# Side-chain replacements in a minibinder against a NIPSNAP protein

The target is a NIPSNAP protein from Mycobacteriales: MLGERAAVGPGRPGTVSRWAGTARRDRRGRAYRRWMDDVKVYVIDTVVTKPGRGKDFVDAYLRDYAPGARERGMVLERVVVSPPMWLTGESNTVTATWALDGAAGWWAMTWRGRGDEAVRRWWADAAKFVVERTRSTAAAVADIERLADV

The starting design is a 91-residue minibinder: SEEAFQKFLGEILADALEALGKALDADDAELSEVIEGILDDIKVKSKKYGMTADEVGLAQVKIFLKVVEVNKDNPSFVYRVWKTVEKILAV

Predicted complex (target, then binder):
């Protein structure tokens, strides 16, 4: 990933030249790093479940995927289900939003996950519940310019 | 160390820009192979220089920003690179 990214914070569209920070005591790098750590990148998983398997997927996701995701630096902000009920004979669409500490946090998370056989196995095993999944990577509009400045 | 990080970054950046420069006309399958190769090169060199995941993450941010800069006149290629990276790294 990289390109345009979201993070938590005040709004501004991004360019690579937009560095801003408040430095203290020969800490331009330190203040810069702390400021960048407040900017979030979001990972949004959207999963269409097999008919009747919505709750099974969510239960497995929170039990078997989420702990490893947190170890890789992901913070779960929300999991929602559409329609807002468990369907017995139809698919649910589950959307999970995770936050990462800036662009570097996202890249480090994916690095850890790419080398992690347990993550690969989770997604392979989860296929028994899943018709399709997509992942989007996003940033708050306010943070786009700050994400490009590292 | 900072010296090791800069050597690591310099090597993987040069490798990535060379590989992507040769892939400007690649179809999606070829581009995916190129990007997998870049990621594998980063893995090999991260071990060579003893880089932590945080250091690799920072280096990758810097590489992608440079890819955007070098290709500022070809935003469709930048988009294709990003979408390919996102798909490969949907862990």
């Amino acid at each position: 990933m990289l390109g345009e990214r979201a993070a938590v914070g005040p709004g501004r569209p991004g360019t690579v030249s937009r560095w801003a920070g408040t430095a203290r005591r020969d800490r331009r790098g330190r203040a810069y790093r702390r400021w960048m750590d407040d900017v979030k990148v979001y990972v949004i998983d959207t999963v269409v479940t097999k008919p009747g398997r919505g709750k099974d997927f969510v239960d497995a996701y929170l039990r078997d995927y989420a702990p490893g995701a947190r170890e890789r630096g992901m913070v779960l902000e929300r999991v929602v289900v559409s329609p807002p009920m468990w369907l017995t004979g139809e698919s649910n669409t589950v959307t999970a939003t995770w936050a990462l500490d800036g662009a570097a946090g996202w890249w480090a998370m994916t690095w850890r996950g790419r080398g992690d056989e347990a993550v690969r196995r989770w997604w392979a095993d989860a296929a028994k519940f899943v018709v399709e999944r997509t992942r989007s990577t996003a940033a708050a509009v306010a943070d786009i310019e700050r994400l490009a400045d590292v | 160390s900072e010296e090791a990080f800069q050597k690591f970054l310099g090597e993987i950046l040069a490798d990535a820009l060379e590989a992507l420069g040769k892939a400007l006309d690649a179809d999606d399958a070829e581009l995916s192979e190129v990007i997998e190769g870049i990621l594998d090169d980063i893995k090999v060199k991260s071990k060579k220089y003893g880089m932590t995941a945080d250091e690799v993450g920072l280096a990758q941010v810097k590489i992608f920003l440079k890819v955007v800069e070098v290709n500022k006149d070809n935003p469709s290629f930048v988009y294709r690179v990003w979408k390919t990276v996102e798909k490969i790294l949907a862990v």

The site centres on a helical stretch of the target bearing Trp106, Trp107, Trp111 and Arg112, followed by Arg114 in a loop. The binder's second, third and fourth helices meet this surface, with binder Glu36 and Asp40 forming salt bridges to target Arg114, and binder Asp54 to target Arg112. Nearby, the target offers Arg135 and Thr137 on a strand, and Ala148 to Val150 at its C-terminus.

None of these binders has been made or assayed, and all structures and binding effects are computed. Each trial modifies the current lead, the best design so far, and is compared with it.

## Trial 1: p.Val56Pro

The model suggests that p.Val56Pro lowers affinity. Binder Val56, in the third helix, rests against target Trp111, whereas proline finds no lasting contact. The binder shifts, and its Asp54 loses the salt bridge to target Arg112. Proline lacks the amide hydrogen used in helical hydrogen bonding and probably distorts this segment. The starting design remains the current lead.

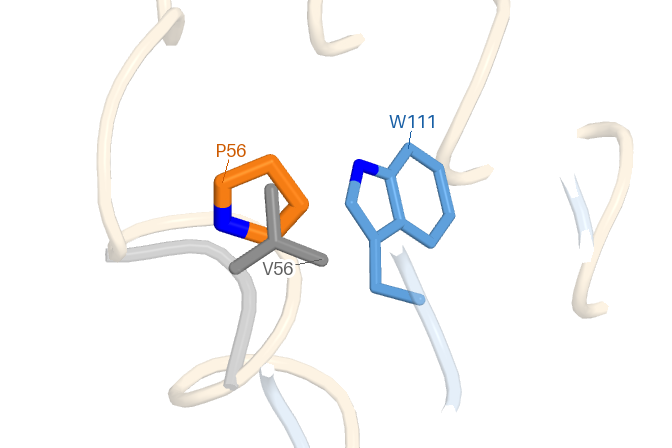
Binder p.Val56Pro beside target Trp111, with the old side chain in gray, the new one in orange and target residues in blue. Only one of the repeated predictions is pictured each time, with dashes for its possible hydrogen bonds; the text goes by what most predictions agree on, which may be fewer bonds.

## Trial 2: p.Leu58Ala/p.Val91Lys

The binder with p.Leu58Ala/p.Val91Lys is predicted to fall far short of the current lead. Binder Leu58 only grazes target Ala104, but the terminal Val91 lies against target Thr110 and Gly113. The variant cannot be placed reliably, so its contacts are unknown. A positive lysine near the target's arginines is a plausible cause, although the two effects cannot be separated. Neither replacement is kept.

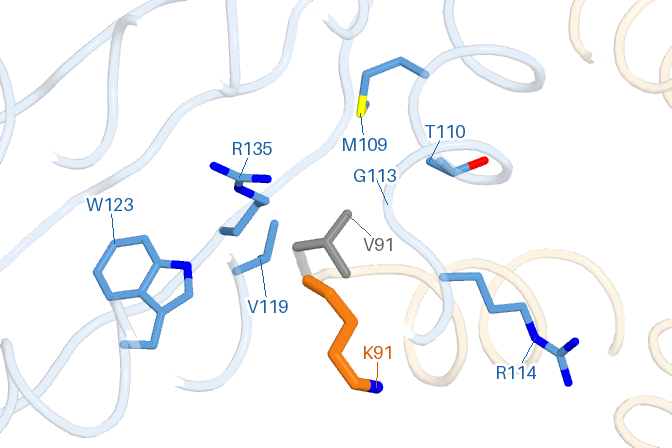
Binder p.Val91Lys with target Thr110, Gly113, Arg114 and Arg135.

## Trial 3: p.Ala53Asp/p.Leu65Asn

With p.Ala53Asp/p.Leu65Asn, the complex should be about as stable as before, according to the model. Both positions lie in the third helix. Binder Asp53 adds a salt bridge to target Arg112, which alanine merely touched. Binder Asn65 exchanges leucine's nonpolar contact with target Ala148 and Val150 for a hydrogen bond to the Ala148 backbone. Polar gains may offset lost packing, and the pair is set aside.

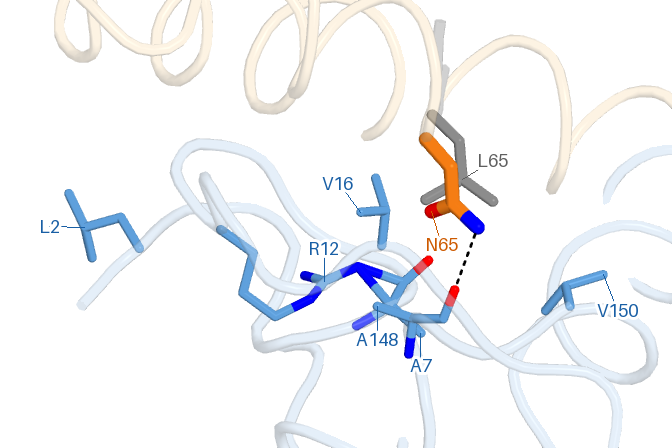
Binder p.Leu65Asn with target residues including Ala148 and Val150.

## Trial 4: p.Lys43Gln

With p.Lys43Gln, predicted binding improves. Binder Lys43, in the second helix, lies against target Trp111, while glutamine only brushes Trp111 and Arg114 in an altered pose. The contacts do not account for the gain. One possibility is that glutamine removes a positive charge near target Arg114 while remaining polar. This variant becomes the current lead.

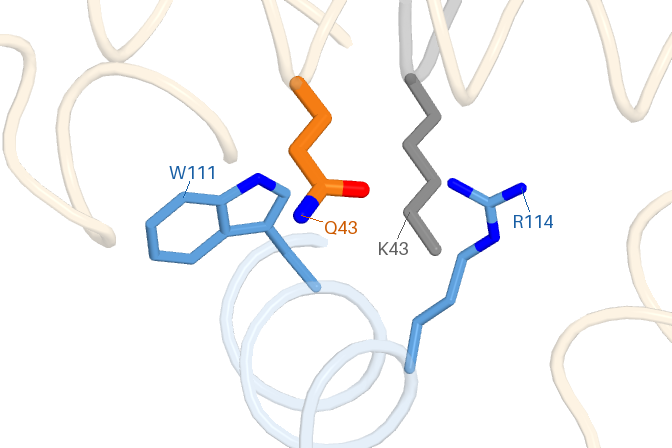
Binder p.Lys43Gln beside target Trp111 and Arg114.

## Trial 5: p.Gln60Leu

For p.Gln60Leu, the computed binding outlook is positive. Binder Gln60, in the third helix, meets target Trp107, and leucine reaches both Trp107 and Trp111. As the pose adjusts, binder Leu39 also gains contact with target Trp111. A hydrocarbon side chain probably suits these aromatic rings better than an amide, which is costly to strip of water. The replacement is carried forward.

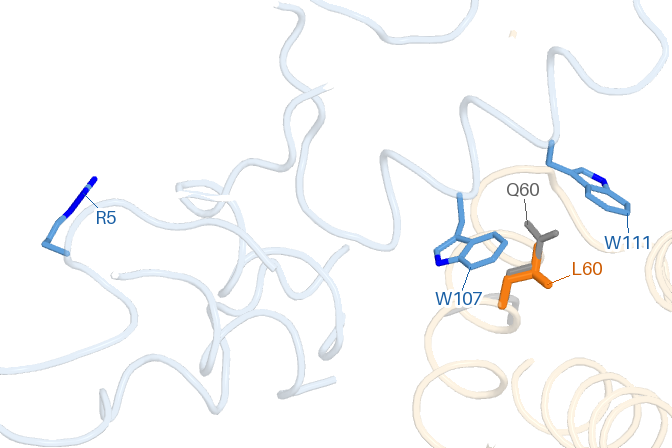
Binder p.Gln60Leu with target Trp107 and Trp111.

## Trial 6: p.Gln43Trp/p.Val61Ile

With p.Gln43Trp/p.Val61Ile, the binder is expected to bind less tightly. In the current lead, binder Gln43 now sits against target Trp111 and hydrogen-bonds to Arg114. Tryptophan keeps the former contact and reaches target Gly115, but loses the bond. Binder Ile61 retains valine's contacts with target Ala103, Ala104 and Trp107 but leaves Val150. Either the missing bond or added bulk could be responsible, and both replacements are dropped.

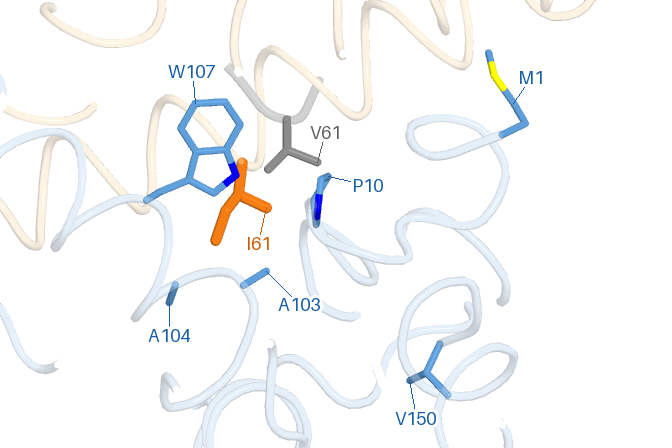
Binder p.Val61Ile with target Ala103, Ala104, Trp107 and Val150.

## Trial 7: p.Val85Phe

The model suggests that p.Val85Phe leaves affinity about where it was. Both side chains reach from the binder's fourth helix to target Trp107. In the shifted pose, binder Trp82 gains contact with that same tryptophan, while binder Leu60 parts from target Trp111. The larger ring seems to redistribute packing without improving it, so valine stays.

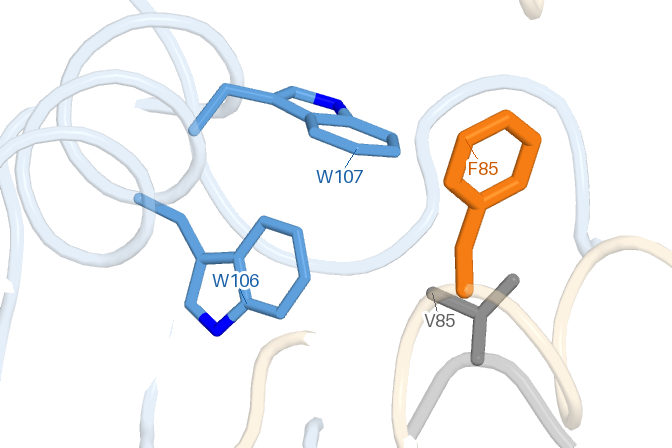
Binder p.Val85Phe beside target Trp106 and Trp107.

## Trial 8: p.Gln43Pro

The binder with p.Gln43Pro is predicted to underperform the current lead by a wide margin. Proline still touches target Trp111 but cannot reproduce glutamine's hydrogen bond to Arg114, and binder Leu39 and Leu60 both lose Trp111. Strain in the second helix probably compounds the missing bond. Gln43 is retained.

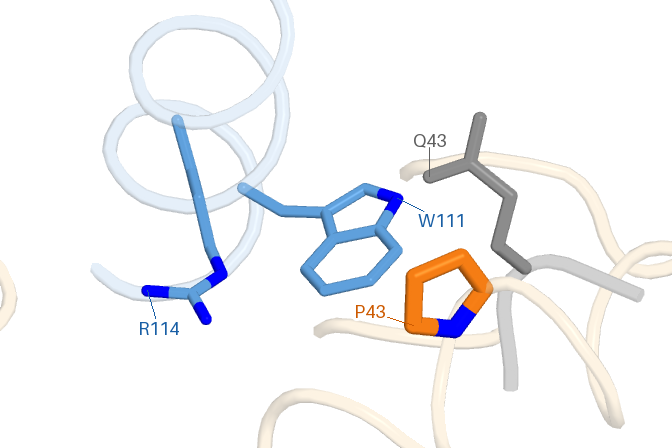
Binder p.Gln43Pro beside target Trp111 and Arg114.

## Trial 9: p.Leu65Lys/p.Val91Phe

Once the binder acquires p.Leu65Lys/p.Val91Phe, the modelled complex is more stable. Binder Lys65 gives up leucine's contact with target Ala148 but keeps Val150 and hydrogen-bonds to the backbone of Asp149 and Val150. At the binder's terminus, valine touches target Arg72 and Gly113, whereas phenylalanine spreads across Gly113, Arg114, Val119 and Arg120.

Lysine plausibly suits the target's acidic end, and an aromatic ring can lie against arginine side chains. Neither can be credited alone, and both enter the current lead.

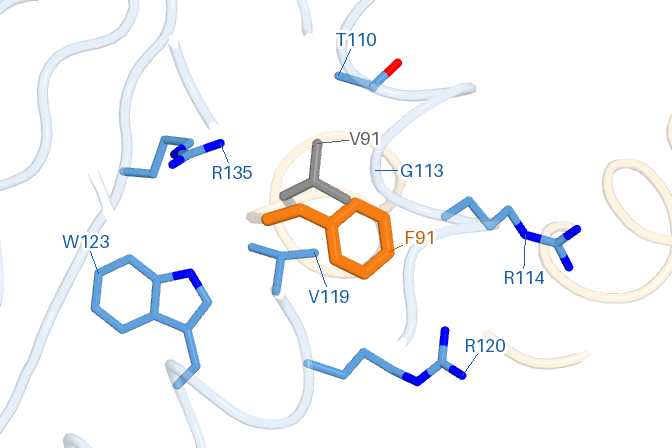
Binder p.Val91Phe with target Gly113, Arg114, Val119 and Arg120.

## Trial 10: p.Phe64Leu

With p.Phe64Leu, predicted binding weakens. Binder Phe64, in the third helix, is seated against target Trp107, which leucine scarcely reaches, and the pose moves. Hydrophobicity alone appears insufficient here, and the reach or flat face of the ring probably matters. Phe64 stays.

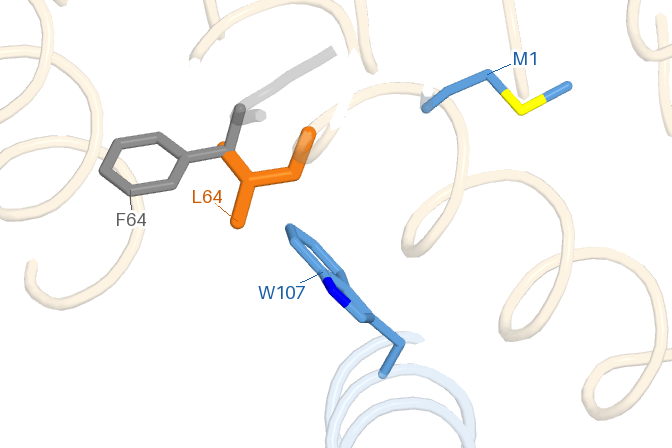
Binder p.Phe64Leu beside target Trp107.

## Trial 11: p.Ser1Arg/p.Lys65Arg

The computed binding outlook for p.Ser1Arg/p.Lys65Arg is neutral. Binder position 1 has no persistent contact with the target in either form. Binder Arg65, like lysine, touches target Val150 and bonds to its backbone, although the bond to Asp149 disappears. Either long, positive side chain seems to serve, and the current lead is unchanged.

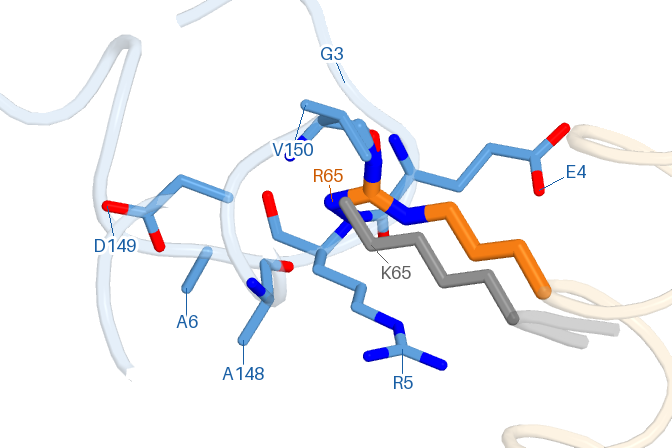
Binder p.Lys65Arg with target residues including Ala148, Asp149 and Val150.

## Trial 12: p.Leu39Trp

With p.Leu39Trp, the binder is expected to hold the target less tightly. Binder Leu39, in the second helix, meets target Trp111 and Arg114. Tryptophan keeps both and extends to Trp107, but binder Leu89 loses target Arg114. The bulky ring may crowd its neighbours, so that wider contact does not amount to a better fit. It is not adopted.

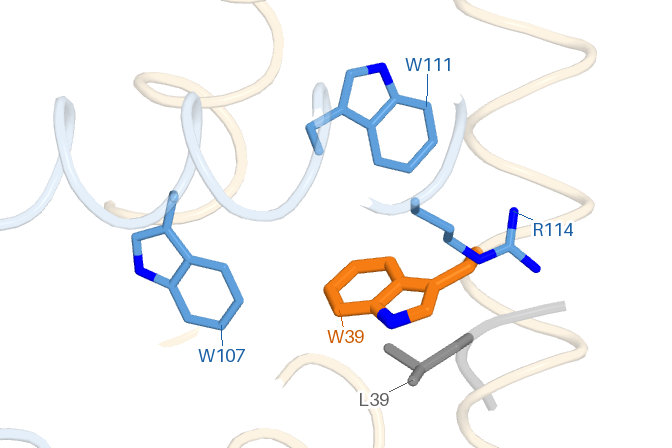
Binder p.Leu39Trp with target Trp107, Trp111 and Arg114.

## Trial 13: p.Ile42Phe/p.Leu60Met

The model suggests that p.Ile42Phe/p.Leu60Met leaves affinity essentially unchanged. Binder Phe42 takes over isoleucine's contact with target Trp111, and binder Met60 takes over leucine's with target Trp107. Both positions stay hydrophobic, which may explain the tolerance despite a shifted pose, although opposing effects could also cancel. Neither replacement is carried forward.

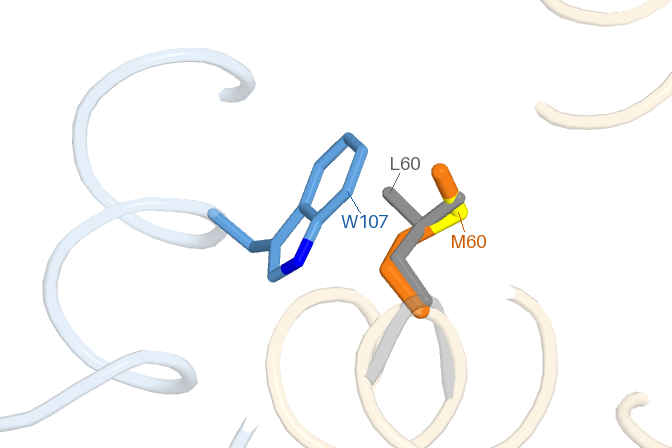
Binder p.Leu60Met beside target Trp107, with the old binder superimposed on the new pose.

## Trial 14: p.Leu39Val/p.Gln43Met

The binder with p.Leu39Val/p.Gln43Met is predicted to underperform the current lead. Both new side chains touch target Trp111 and Arg114, but methionine loses glutamine's hydrogen bond to Arg114. Valine is also shorter than leucine and less favourable in a helix. Either change could contribute, and the pair is discarded.

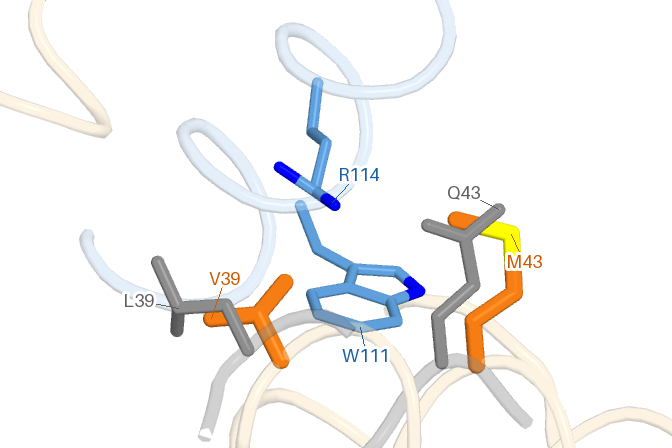
Binder p.Leu39Val/p.Gln43Met beside target Trp111 and Arg114.

## Trial 15: p.Leu39Trp/p.Glu55Arg

If the binder acquires p.Leu39Trp/p.Glu55Arg, the complex is predicted to be less stable. Binder Trp39 again adds target Trp107 to its contacts, while binder Leu89 again loses target Arg114. Binder position 55 has no regular target partner with either charge. Since tryptophan alone is unfavourable, it is the likelier cause. The current lead stands.

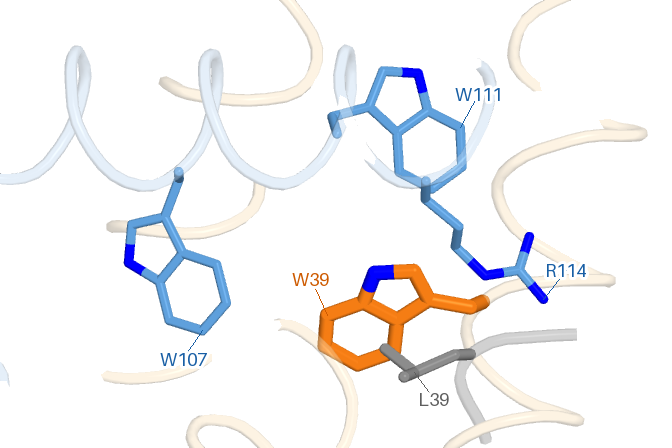
Binder p.Leu39Trp with target Trp107, Trp111 and Arg114.

## Trial 16: p.Ala53Val/p.Val61Ala

With p.Ala53Val/p.Val61Ala, modelled binding improves. Binder Val53 extends alanine's contact with target Arg112 to Ala108 and Trp111. Binder Ala61 keeps target Ala103 and Ala104 and exchanges Trp107 for Val150, while binder Leu60 regains target Trp111. More bulk at one position and less at the other may let the third helix settle better, although the contributions are not separable. Both are carried forward.

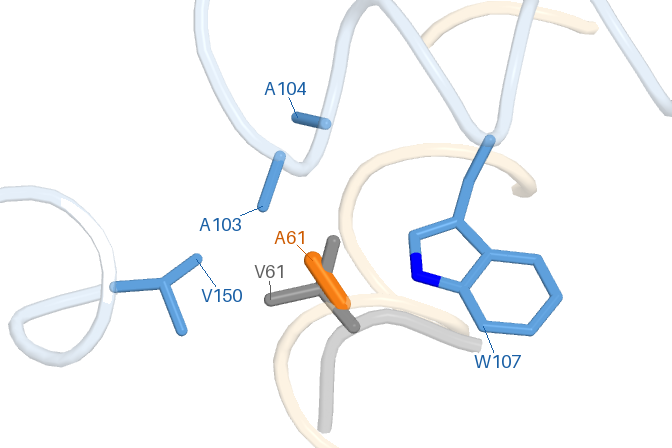
Binder p.Val61Ala with target Ala103, Ala104, Trp107 and Val150.

## Trial 17: p.Leu39Val/p.Glu86Gly

For p.Leu39Val/p.Glu86Gly, the computed binding outlook is negative. Binder Val39 still touches target Trp111, but Gly86 loses glutamate's hydrogen bond to target Thr137 and may loosen the fourth helix. The pose shifts, and binder Glu36 and Asp40 lose their salt bridges to target Arg114. These polar losses plausibly explain the decline, without showing which replacement drives it. Neither is kept.

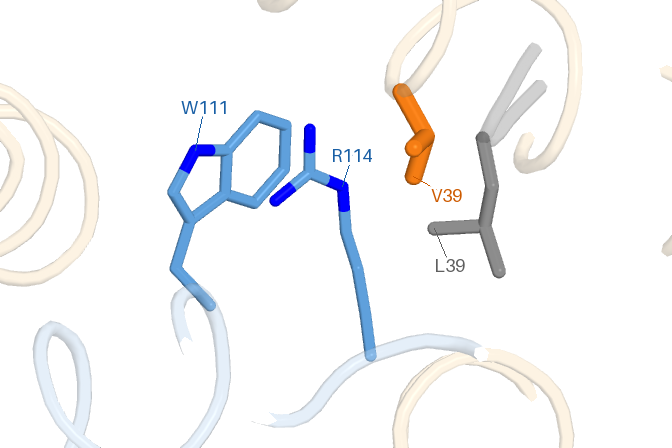
Binder p.Leu39Val beside target Trp111 and Arg114.

## The resulting design

The best design overall comes from trial 16 and carries p.Lys43Gln/p.Ala53Val/p.Gln60Leu/p.Val61Ala/p.Leu65Lys/p.Val91Phe. It is predicted to bind far better than the starting design, with a confidently modelled interface.

Its sequence is: SEEAFQKFLGEILADALEALGKALDADDAELSEVIEGILDDIQVKSKKYGMTVDEVGLALAKIFKKVVEVNKDNPSFVYRVWKTVEKILAF

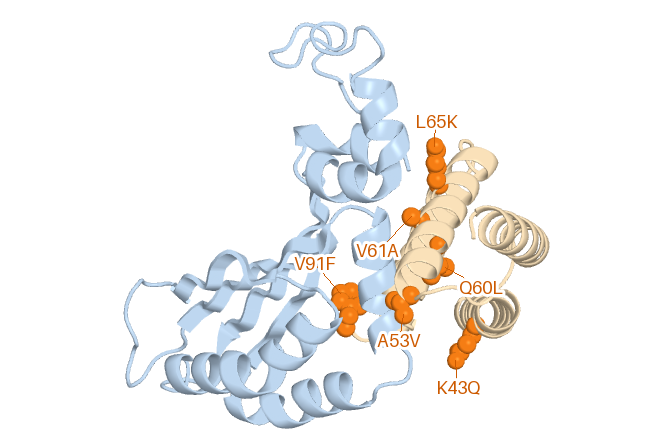
The whole final complex, with the target in pale blue, the binder in pale orange and side chains that differ from the start as orange spheres.

## What the target asks of a binder

The predictions favour a closely fitted hydrophobic surface over target Trp107 and Trp111. Binder Leu39, Ile42, Val53 and Val56 cover Trp111, binder Phe64, Val85 and Leu89 cover Trp107, and binder Leu60 spans both. Position 64 prefers phenylalanine to leucine, and position 39 does best with leucine among the residues tried. Positions 42, 60 and 85 appear to tolerate other hydrophobic side chains. Valine at 53 is favoured together with a small alanine at 61, which faces target Ala103 and Ala104.

Around this core, the models favour polar partners. Acidic binder residues at 36, 40 and 54 pair with target Arg114 and Arg112, neutral Gln43 hydrogen-bonds to Arg114, and binder Glu86 bonds to target Thr137. Lysine or arginine at binder position 65 engages the target's C-terminus. Binder Phe91, introduced together with Lys65, finally lies among target Val43, Trp106, Met109, Thr110 and Arg135.

The predictions argue against proline at binder positions 43 and 56, tryptophan at 39 and a return to lysine at 43. Tryptophan or methionine at 43, valine at 39, isoleucine at 61, glycine at 86, alanine at 58 and lysine at 91 are also suspect, although each appears only in an unfavourable pair.